# Binder variants against pyridoxal phosphate homeostasis protein

The target was pyridoxal phosphate homeostasis protein from an Actinomycetota bacterium.

Target sequence: MPEGKISDNLNFYRERLSYLYSQIKSSAEAAGRDPADIALIAASKYAGPKQIKELLSLGHQDFGENRAEELVEKYQAVGGNARWHFIGHLQSRKVKMAVAIAEYIHSVDSAGLLEKINSEAAKISKIQKVLIEINVSAEPSKYGISPLELKELLAKSKACENICICGFMTMAPLTDNQEVIRKTFSGLKKILDDVRNAGGFEQAKELSMGMSNDFPIAVKEGATMLRIGSLIFL

Starting binder sequence: MSALGFKPPSEIIERFEARLKEHGVPEEEVEEVVEKLKELRDAGDPSAFFVFLDKSMEKYLGESEYYSSSSENQ

A model of the two together, with the target as the first chain:
């Protein structure tokens, strides 16, 4: 095997991004969508600063971190060209760290968390972009608010002057049952449509859904942000 | 998509194999995982492939796109 068979170099990441963009393009066009409406977020928990810098040099800007401490460490090591997303469960005591760095927080699942984010953003004169994580699937989930609780959360958010609710996030169950996956993503799309039709949340446009195993279905159901880890880094 | 062939990046199985070996997974189990991934790739079922891959990452490495969250680091 030549040097670089286990390659963590620019050519390796160029090929992985090329593969992903080809699949996103194919899925989007099959659904009558413009691929440019879909952001690819590299779930960088598997990567160090070197790999992140290599992806940046290829023109990729969006990175998702699951842990606040890792977000801080990588932000400091990588510098300002990356656009950071916080995509893991966010504990109240870690909010200050995430708000200091993240352009988007995808994992807001309670009014208490929303209010804490609002307070921390206010301290630094920031309007924090957030997505509300919703438990849409039929199977139990540890995270995400129920759809029944969304109306109250949105009402409370009207008092949050340092929050911009940019849309919604969900995870489908880990299954190869494509209809279960499709129904989950279609459900989040319907929630977004209903919120937009009711008015008052005109900036809510994003659907963060779709990971390595289900992003083609997510694209077909309207995803605007995909969170991909193993297909990029493994 | 269901009728179409599936072609994961060819290195993904090799890189996962290397990570399993680095984490001390017994050779017999590594061979079983790799053989199953090749079977799923060749069957052309991307959902089954990535579901098996993610379950294997959780089982052997404690890492899953679905299960990795900051709550584990309290």
């Amino acid at each position: 095997m030549p040097e670089g068979k286990i390659s963590d170099n620019l050519n390796f990441y160029r090929e992985r991004l090329s593969y992903l963009y080809s699949q996103i393009k194919s899925s989007a066009e099959a659904a009558g969508r413009d691929p440019a409406d879909i952001a690819l977020i590299a779930a960088s928990k598997y990567a160090g600063p070197k790999q992140i810098k290599e992806l940046l040099s290829l023109g990729h800007q969006d990175f998702g971190e699951n842990r606040a401490e890792e977000l801080v460490e990588k932000y400091q090591a990588v510098g300002g060209n990356a656009r950071w997303h916080f995509i893991g469960h966010l504990q109240s005591r870690k909010v200050k760290m995430a708000v200091a760095i993240a352009e988007y927080i995808h994992s807001v699942d309670s009014a208490g968390l929303l209010e804490k984010i609002n307070s921390e953003a206010a301290k630094i004169s920031k309007i924090q972009k957030v997505l509300i994580e919703i438990n849409v699937s039929a199977e139990p989930s540890k995270y995400g608010i129920s759809p029944l609780e969304l109306k109250e959360l949105l009402a409370k958010s009207k008092a949050c002057e340092n929050i911009c609710i940019c849309g919604f996030m969900t995870m489908a169950p880990l299954t190869d049952n494509q209809e279960v996956i499709r129904k989950t993503f279609s459900g989040l799309k319907k929630i977004l449509d209903d919120v937009r039709n009711a008015g008052g949340f005109e900036q809510a446009k994003e659907l963060s859904m779709g990971m390595s195993n289900d992003f083609p279905i997510a694209v077909k159901e309207g995803a605007t942000m995909l969170r991909i880890g193993s297909l990029i880094f493994l | 998509m269901s009728a179409l062939g599936f072609k994961p990046p060819s290195e993904i199985i090799e890189r996962f194999e290397a990570r399993l070996k680095e984490h001390g997974v017994p050779e017999e189990e590594v061979e079983e995982v790799v053989e199953k991934l090749k079977e799923l790739r060749d069957a052309g079922d991307p959902s089954a492939f990535f579901v098996f891959l993610d379950k294997s990452m959780e089982k052997y490495l404690g890492e899953s796109e679905y299960y990795s969250s900051s709550s584990e680091n309290q």

All structures and binding effects described here were inferred by computation, and none was measured.

## Helix 1, helix 3 and the adjoining loop

With glutamate 11 to tyrosine, alanine 48 to aspartate and leucine 53 to glutamate, predicted binding came out far weaker than for the parent sequence (the best design so far, here the starting binder). The variant could not be placed reliably on the target. Binder Glu11 had rested against target Phe12, Ala48 had grazed target Asp176, and Leu53 had packed against target Leu234. Putting carboxylates beside an aspartate and a leucine may both have been costly.

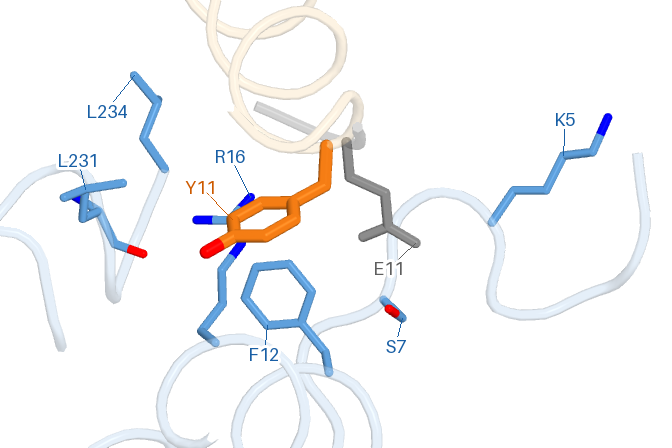
Glutamate 11 to tyrosine, overlaid on the parent pose near target Phe12, Arg16 and Leu234, with the old side chain gray, the new one orange and target residues blue. Dashes in these pictures mark polar contacts in a single prediction; some don't hold up in repeat predictions, and the text doesn't count them.

The variant combining proline 8 to isoleucine, tyrosine 66 to lysine and serine 71 to glutamate was predicted to bind more strongly. In the binder loop, Tyr66 had contacted target Leu174 and Met211 and hydrogen-bonded to Asn213. Lys66 gave up that bond but kept the packing, added target Met171, and reached the Glu139 carboxylate and the Ala172 backbone. A long aliphatic stem with a charged tip plausibly suited this mixed surface. Binder positions 8 and 71 still made little or no contact. All three changes were carried forward.

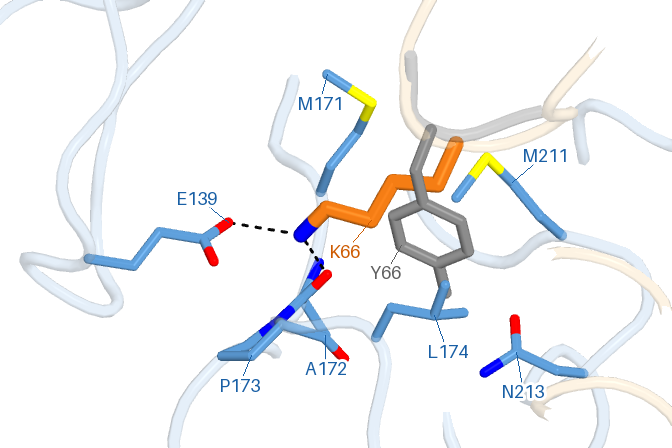
Tyrosine 66 to lysine, with target Glu139, Met171, Ala172, Leu174 and Met211.

Substituting arginine 19 to glutamine, leucine 53 to alanine and glutamate 65 to lysine sharply reduced predicted affinity. Binder Glu65 had hydrogen-bonded to the target backbone at Ser212, Gly229 and Ser230, and to both serine hydroxyls. Lys65, whose ammonium group cannot accept such bonds, had no stable contact, and the binder shifted. Gln19 bonded to the target Phe233 backbone, but both it and Ala53 largely gave up packing against target Leu234.

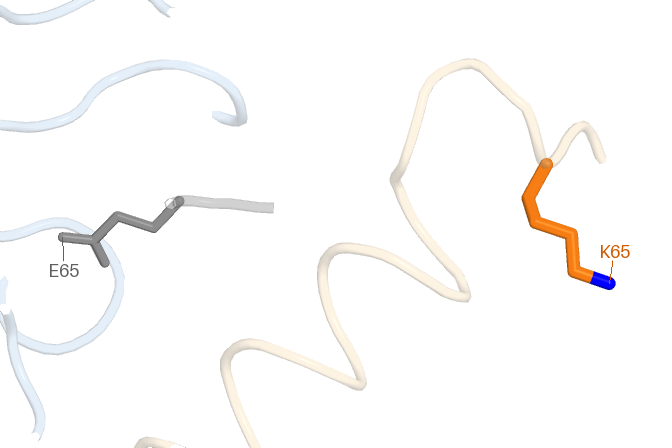
Glutamate 65 to lysine, with the parent binder overlaid on the variant pose and no target residue close enough to draw.

Modelled binding by the variant with methionine 57 to tyrosine and serine 70 to leucine trailed far behind that of the parent sequence. Tyr57 in helix 3 touched target Tyr46 and Leu234, as methionine had, while position 70 lost a marginal contact with target His89. The binder moved, and its Val51 left target Thr175 and Asp176. The rigid ring may have fitted poorly, although the contacts alone did not account for so large a loss.

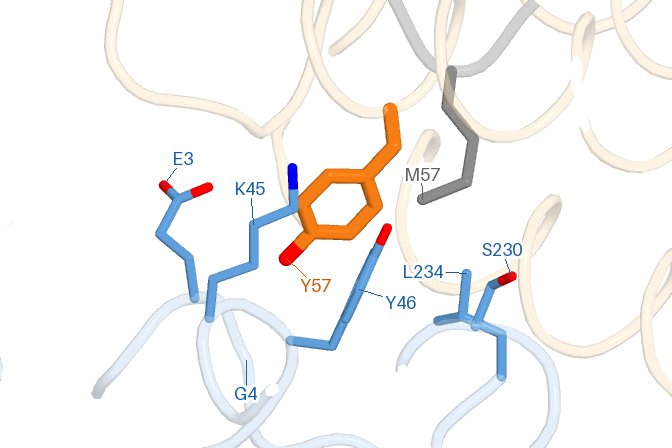
Methionine 57 to tyrosine, with target Lys45, Tyr46, Ser230 and Leu234.

## The loop and helix 4

Tyrosine 67 to aspartate with glutamine 74 to methionine looked like a step backward in predicted binding. Binder Tyr67 had packed against target Leu174, whereas Asp67 only brushed target Lys45 and Asn66. Met74 lost a faint contact with target Gln91. The salt bridge from binder Lys66 to target Glu139 also disappeared, suggesting that the aromatic ring had helped to position the loop.

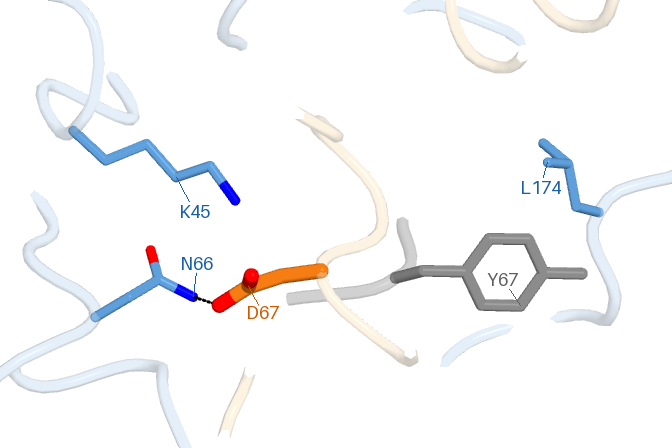
Tyrosine 67 to aspartate, with target Lys45, Asn66 and Leu174.

For arginine 15 to glutamate, lysine 66 to threonine and serine 69 to histidine, the prediction was greatly weakened binding. The short Thr66 retained only target Met211, losing the salt bridge, the backbone bond and the remaining packing. Binder Glu15 still touched target Leu234, but lacked the arginine's contact with Phe12 and its bonds to the Phe233 and Leu234 backbone. New packing and hydrogen bonding between His69 and target Tyr143 evidently did not compensate.

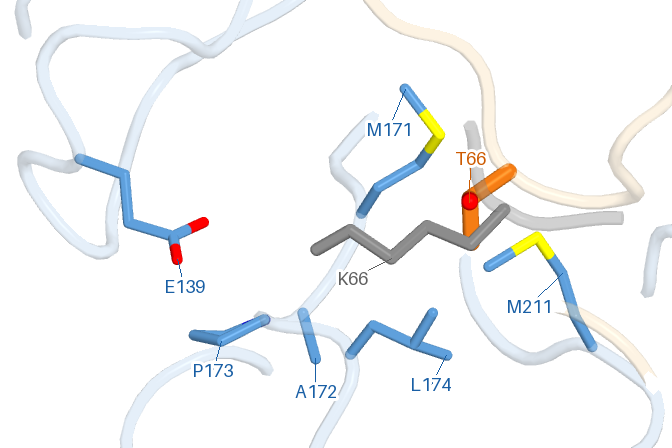
Lysine 66 to threonine, with target Glu139, Met171, Ala172, Leu174 and Met211.

With glutamate 65 to glutamine and glutamate 71 to aspartate, computed binding came out much weaker. Gln65 remained against target Met211 but lost the hydrogen bonds to Ser212, Gly229 and Ser230. Because glutamine is nearly the same size as glutamate, this suggested a need for the carboxylate itself, which readily accepts bonds from backbone amides and hydroxyls. Asp71 only skimmed target Arg67 and seemed the less likely cause.

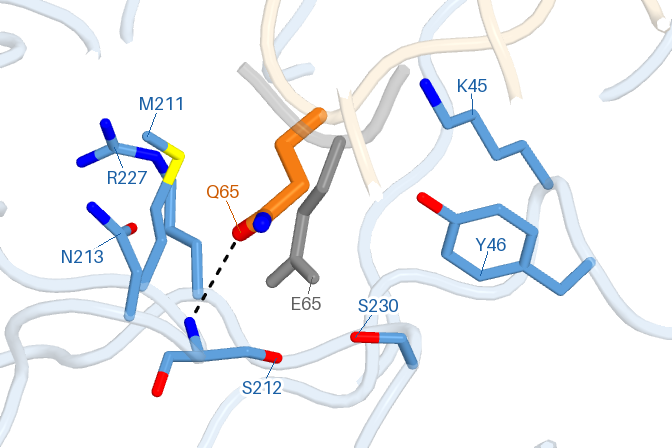
Glutamate 65 to glutamine, with target Met211, Ser212, Arg227 and Ser230.

The variant with isoleucine 12 to valine and serine 69 to glutamine was expected to bind about as strongly as the parent sequence. Val12 in helix 1 preserved the hydrophobic contact with target Leu234 despite being smaller. Position 69 exchanged a slight touch on target Arg67 for packing against Met171, with no apparent net benefit. Neither change was retained.

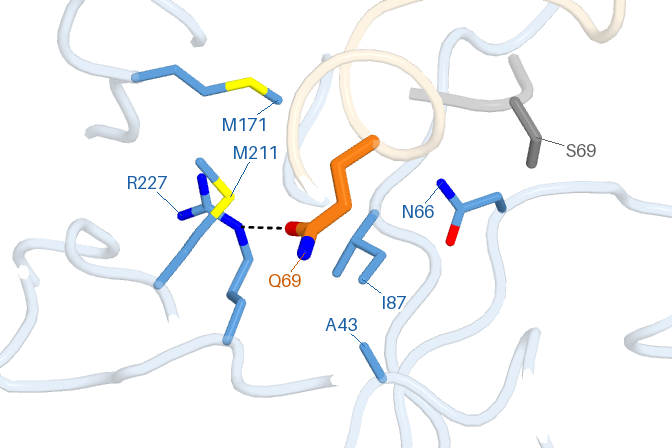
Serine 69 to glutamine, with the parent binder overlaid on the variant pose, near target Asn66, Met171 and Met211.

## Helices 1 and 3 and the flanks of the interface

Substituting glutamate 11 to glutamine and phenylalanine 50 to leucine enhanced predicted affinity. In the parent sequence, binder Glu11 lay near target Glu15, and the neutral Gln11 removed that like-charge pairing while packing against target Phe12. Leu50 kept the contacts with target Asn213 and Leu231, though not with Ser212. Either relief of repulsion or a better fit in helix 3 could have produced the gain. Both changes were kept.

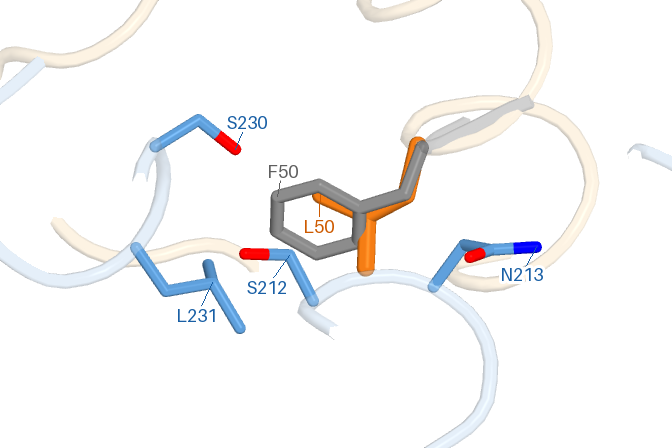
Phenylalanine 50 to leucine, with target Ser212, Asn213, Ser230 and Leu231.

Predicted binding by the variant with proline 9 to leucine, serine 47 to glutamine and asparagine 73 to leucine surpassed that of the parent sequence. Ser47 had scarcely reached the target, whereas the longer Gln47 packed against target Asp176 and Gln178 and hydrogen-bonded to Gln178 and the Thr175 backbone. Neither new leucine made a lasting contact, although Pro9 had touched target Arg16, Tyr19 and Leu231. Removing the proline may have let helix 1 settle differently, since binder Leu4 now met target Glu15 and Tyr19, and Lys7 paired with that glutamate. The three changes passed together into the parent sequence.

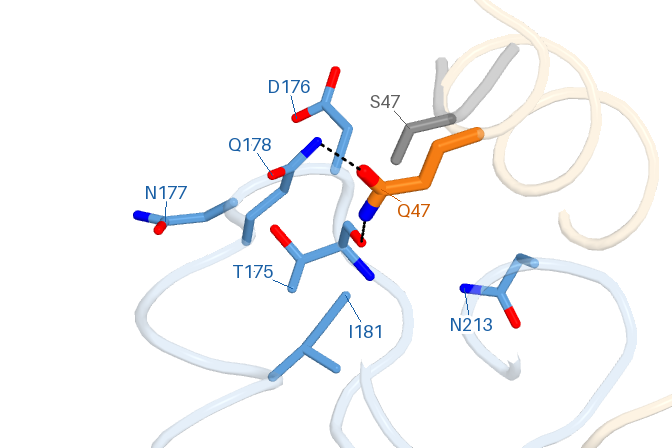
Serine 47 to glutamine, with target Thr175, Asp176 and Gln178.

Glycine 5 to glutamate, glutamate 63 to phenylalanine and glutamate 72 to leucine together appeared to leave predicted binding much as it was. Glu5 turned a marginal contact with target Tyr19 into packing and a hydrogen bond. Phe63 added target Lys45 to the existing Tyr46 contact, and Leu72 settled against target Tyr143. It was unclear why these additions brought no gain, and they were not adopted.

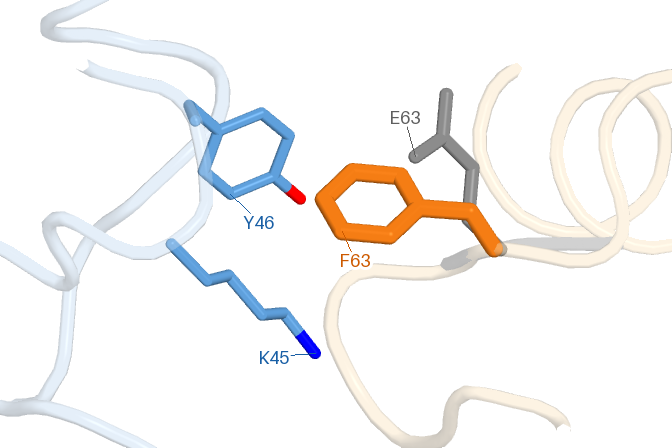
Glutamate 63 to phenylalanine, with target Lys45 and Tyr46.

For leucine 50 to methionine, leucine 53 to glutamine and serine 70 to threonine, binding was predicted to weaken substantially. The binder shifted, carrying position 50 from target Ser212, Asn213 and Leu231 over to Leu174, Thr175 and Asp176. The polar Gln53 left target Leu234 for Asn213, and binder Gln47 lost its hold on target Gln178. Thr70 made no persistent contact. Removing a hydrophobic partner of Leu234 may have allowed helix 3 to slide.

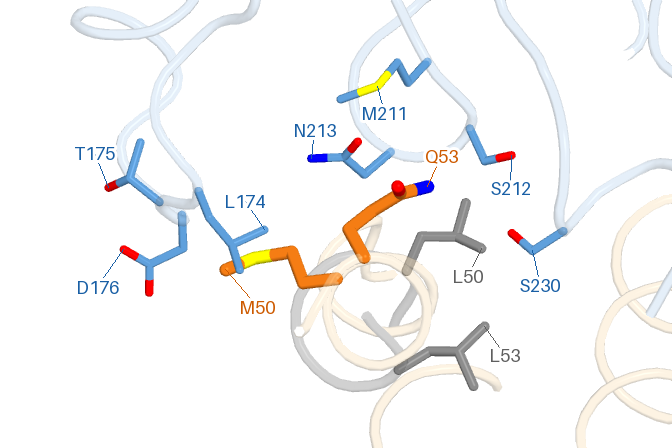
Leucine 50 to methionine and leucine 53 to glutamine, with target Leu174, Thr175, Asp176, Ser212 and Asn213.

With alanine 48 to lysine and serine 69 to lysine, modelled binding came out about equal to that of the parent sequence. Lys48 made fuller contact with target Asp176 than alanine had. Lys69, replacing a serine without steady contacts, formed a salt bridge with target Glu133 and lay against Tyr143 and Met171. Meanwhile, binder Lys66 switched from target Glu139 to Asp214, so gains and losses may have cancelled. The parent sequence was retained.

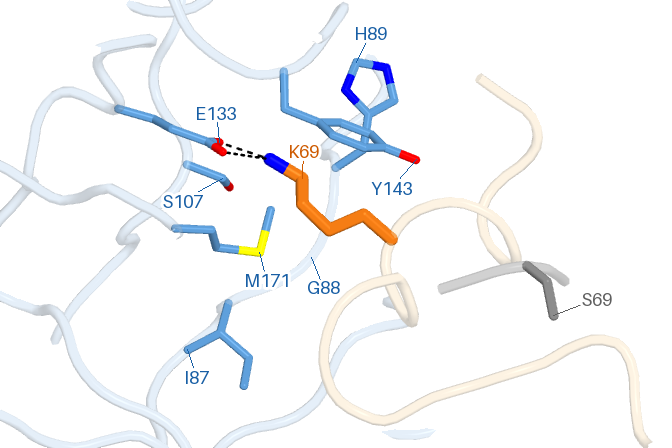
Serine 69 to lysine, with the parent binder overlaid on the variant pose, near target Glu133, Tyr143 and Met171.

The variant with leucine 4 to alanine, lysine 7 to isoleucine and leucine 50 to methionine was predicted to bind about as strongly as the parent sequence. Ala4 lost most of the packing on target Glu15 and Tyr19, and Ile7 lost the salt bridge to Glu15, so these contacts seemed dispensable. Met50 occupied the same site as leucine, against target Ser212, Asn213 and Leu231. Its tolerance here pointed toward Gln53 as the likelier problem in the earlier Met50 variant. None of these changes was kept.

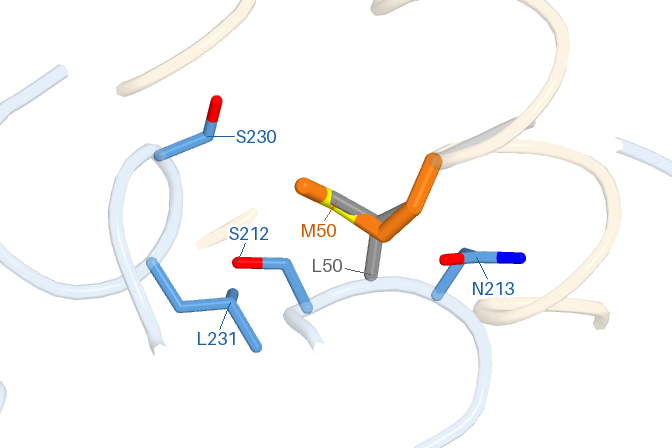
Leucine 50 to methionine, with target Ser212, Asn213, Ser230 and Leu231.

## Loop positions 63 to 65 and the helical faces

Substituting isoleucine 8 to tryptophan, lysine 55 to valine and glutamate 65 to isoleucine greatly reduced predicted affinity. No dependable binding arrangement emerged. In the parent sequence, Ile8 lay against target Arg16 and Tyr19, and Lys55 against target Leu174. The isoleucine side chain could not reproduce the hydrogen bonds of binder Glu65, which offered a likely explanation, though the bulky Trp8 or shorter Val55 may have contributed.

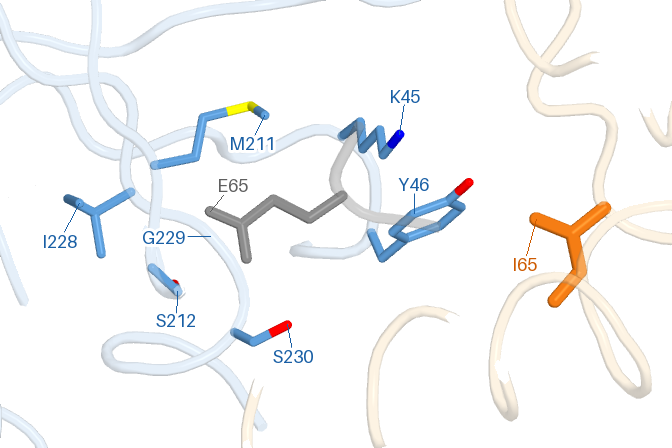
Glutamate 65 to isoleucine, overlaid on the parent pose near target Met211, Ser212, Gly229 and Ser230.

Computed binding by the variant with leucine 50 to isoleucine, leucine 53 to methionine and glutamate 65 to tyrosine fell short of that of the parent sequence. Ile50 and Met53 preserved the packing of the leucines they replaced. Tyr65 lay against target Tyr46 instead of bonding to Ser212, Gly229 and Ser230, and binder Lys66 lost its salt bridge. The decline was milder than in the other variants at position 65, perhaps because the ring found another surface.

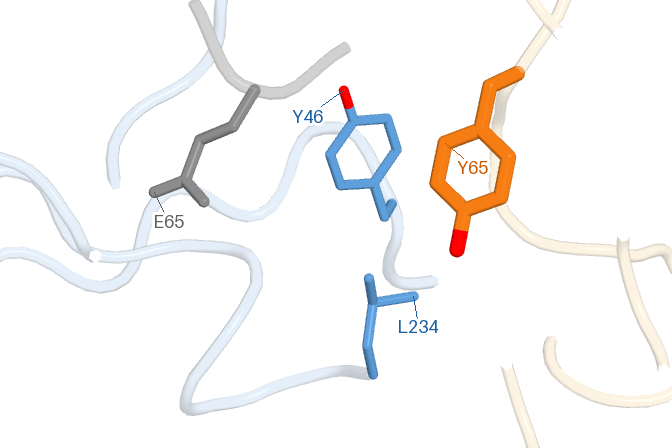
Glutamate 65 to tyrosine, with the parent binder overlaid on the variant pose, near target Tyr46 and Leu234.

Arginine 15 to aspartate with glutamate 63 to alanine seemed to make little difference to predicted binding. Binder Asp15 kept contact with target Leu234 but lost Phe12 and the Phe233 backbone bond, perhaps offset by removing a positive charge near target Arg16. Ala63 replaced packing on target Tyr46 with a backbone hydrogen bond. The changes were not retained, but tolerance of an acid at position 15 suggested that Thr66 had been the larger liability in the earlier variant containing it.

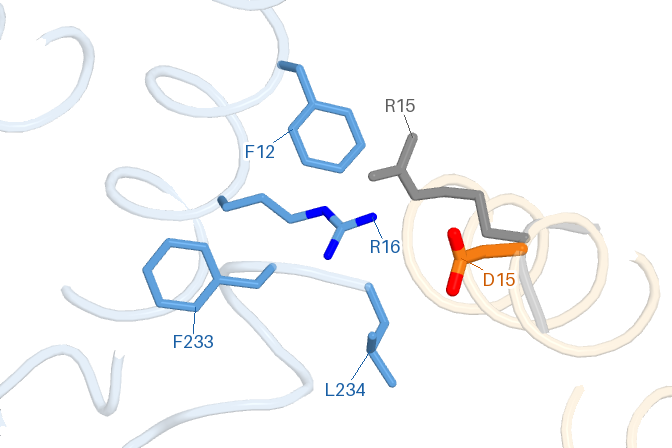
Arginine 15 to aspartate, with target Phe12, Arg16, Phe233 and Leu234.

For glycine 5 to tryptophan, isoleucine 12 to glutamate and serine 64 to aspartate, the prediction was far weaker binding. The variant found no credible position on the target. Gly5 had been just within reach of target Tyr19, Ile12 had packed against Leu234, and the Ser64 backbone had bonded to Lys45. A charge on the hydrophobic face of helix 1 was a plausible cause, but the three changes were not separated.

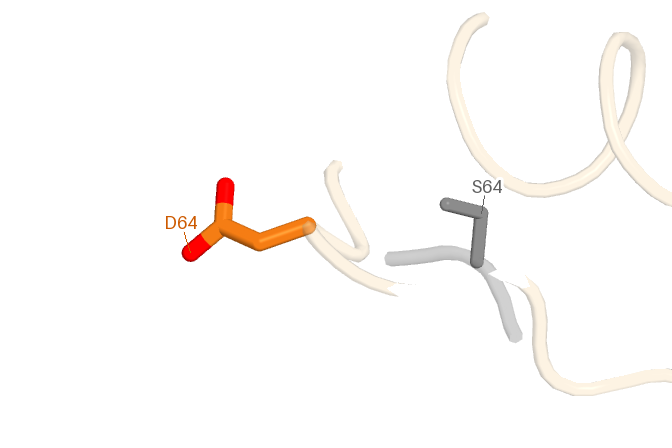
Serine 64 to aspartate, overlaid on the parent pose, with no target residue close enough to draw.

## The assembled interface

The best design carried Ile8, Leu9, Gln11, Gln47, Leu50, Lys66, Glu71 and Leu73. It was predicted to bind far better than the starting binder, and its interface was modelled with confidence.

Final binder sequence: MSALGFKILSQIIERFEARLKEHGVPEEEVEEVVEKLKELRDAGDPQAFLVFLDKSMEKYLGESEKYSSSEELQ

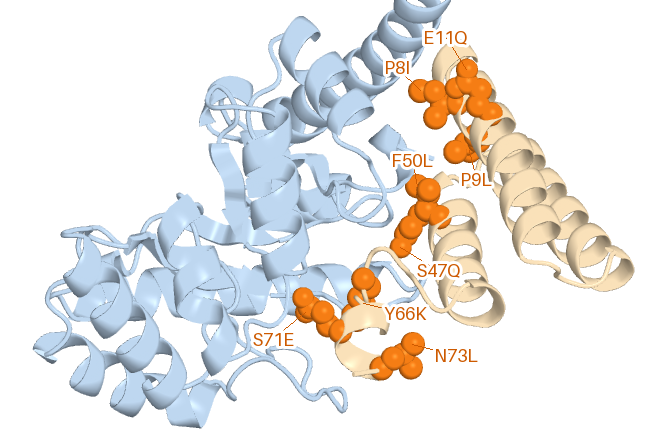
The final complex, with the target pale blue, the binder pale orange and side chains that differ from the start as orange spheres.

Although changes were always tested in groups, the predictions most consistently favored glutamate at binder position 65, hydrogen-bonded to target Ser212, Gly229 and Ser230. Beside it, they favored lysine at 66, reaching past target Met171 and Met211 to an acidic residue, and retention of Tyr67. Target Leu234 was best matched by hydrophobic side chains at binder positions 12 and 53, alongside binder Phe16. The favored helix 3 also had leucine or methionine at 50 against target Leu231 and glutamine at 47 beside target Gln178, while helix 1 had neutral glutamine at 11 and no proline at 8 or 9.

Binder positions 4, 7, 15, 63 and 69 tolerated some substitution, and extra contacts at the margins did not reliably improve predicted binding. The predictions argued against replacing Glu65, shortening Lys66, placing tyrosine at 57, or introducing charge at 12 or a small or polar side chain at 53.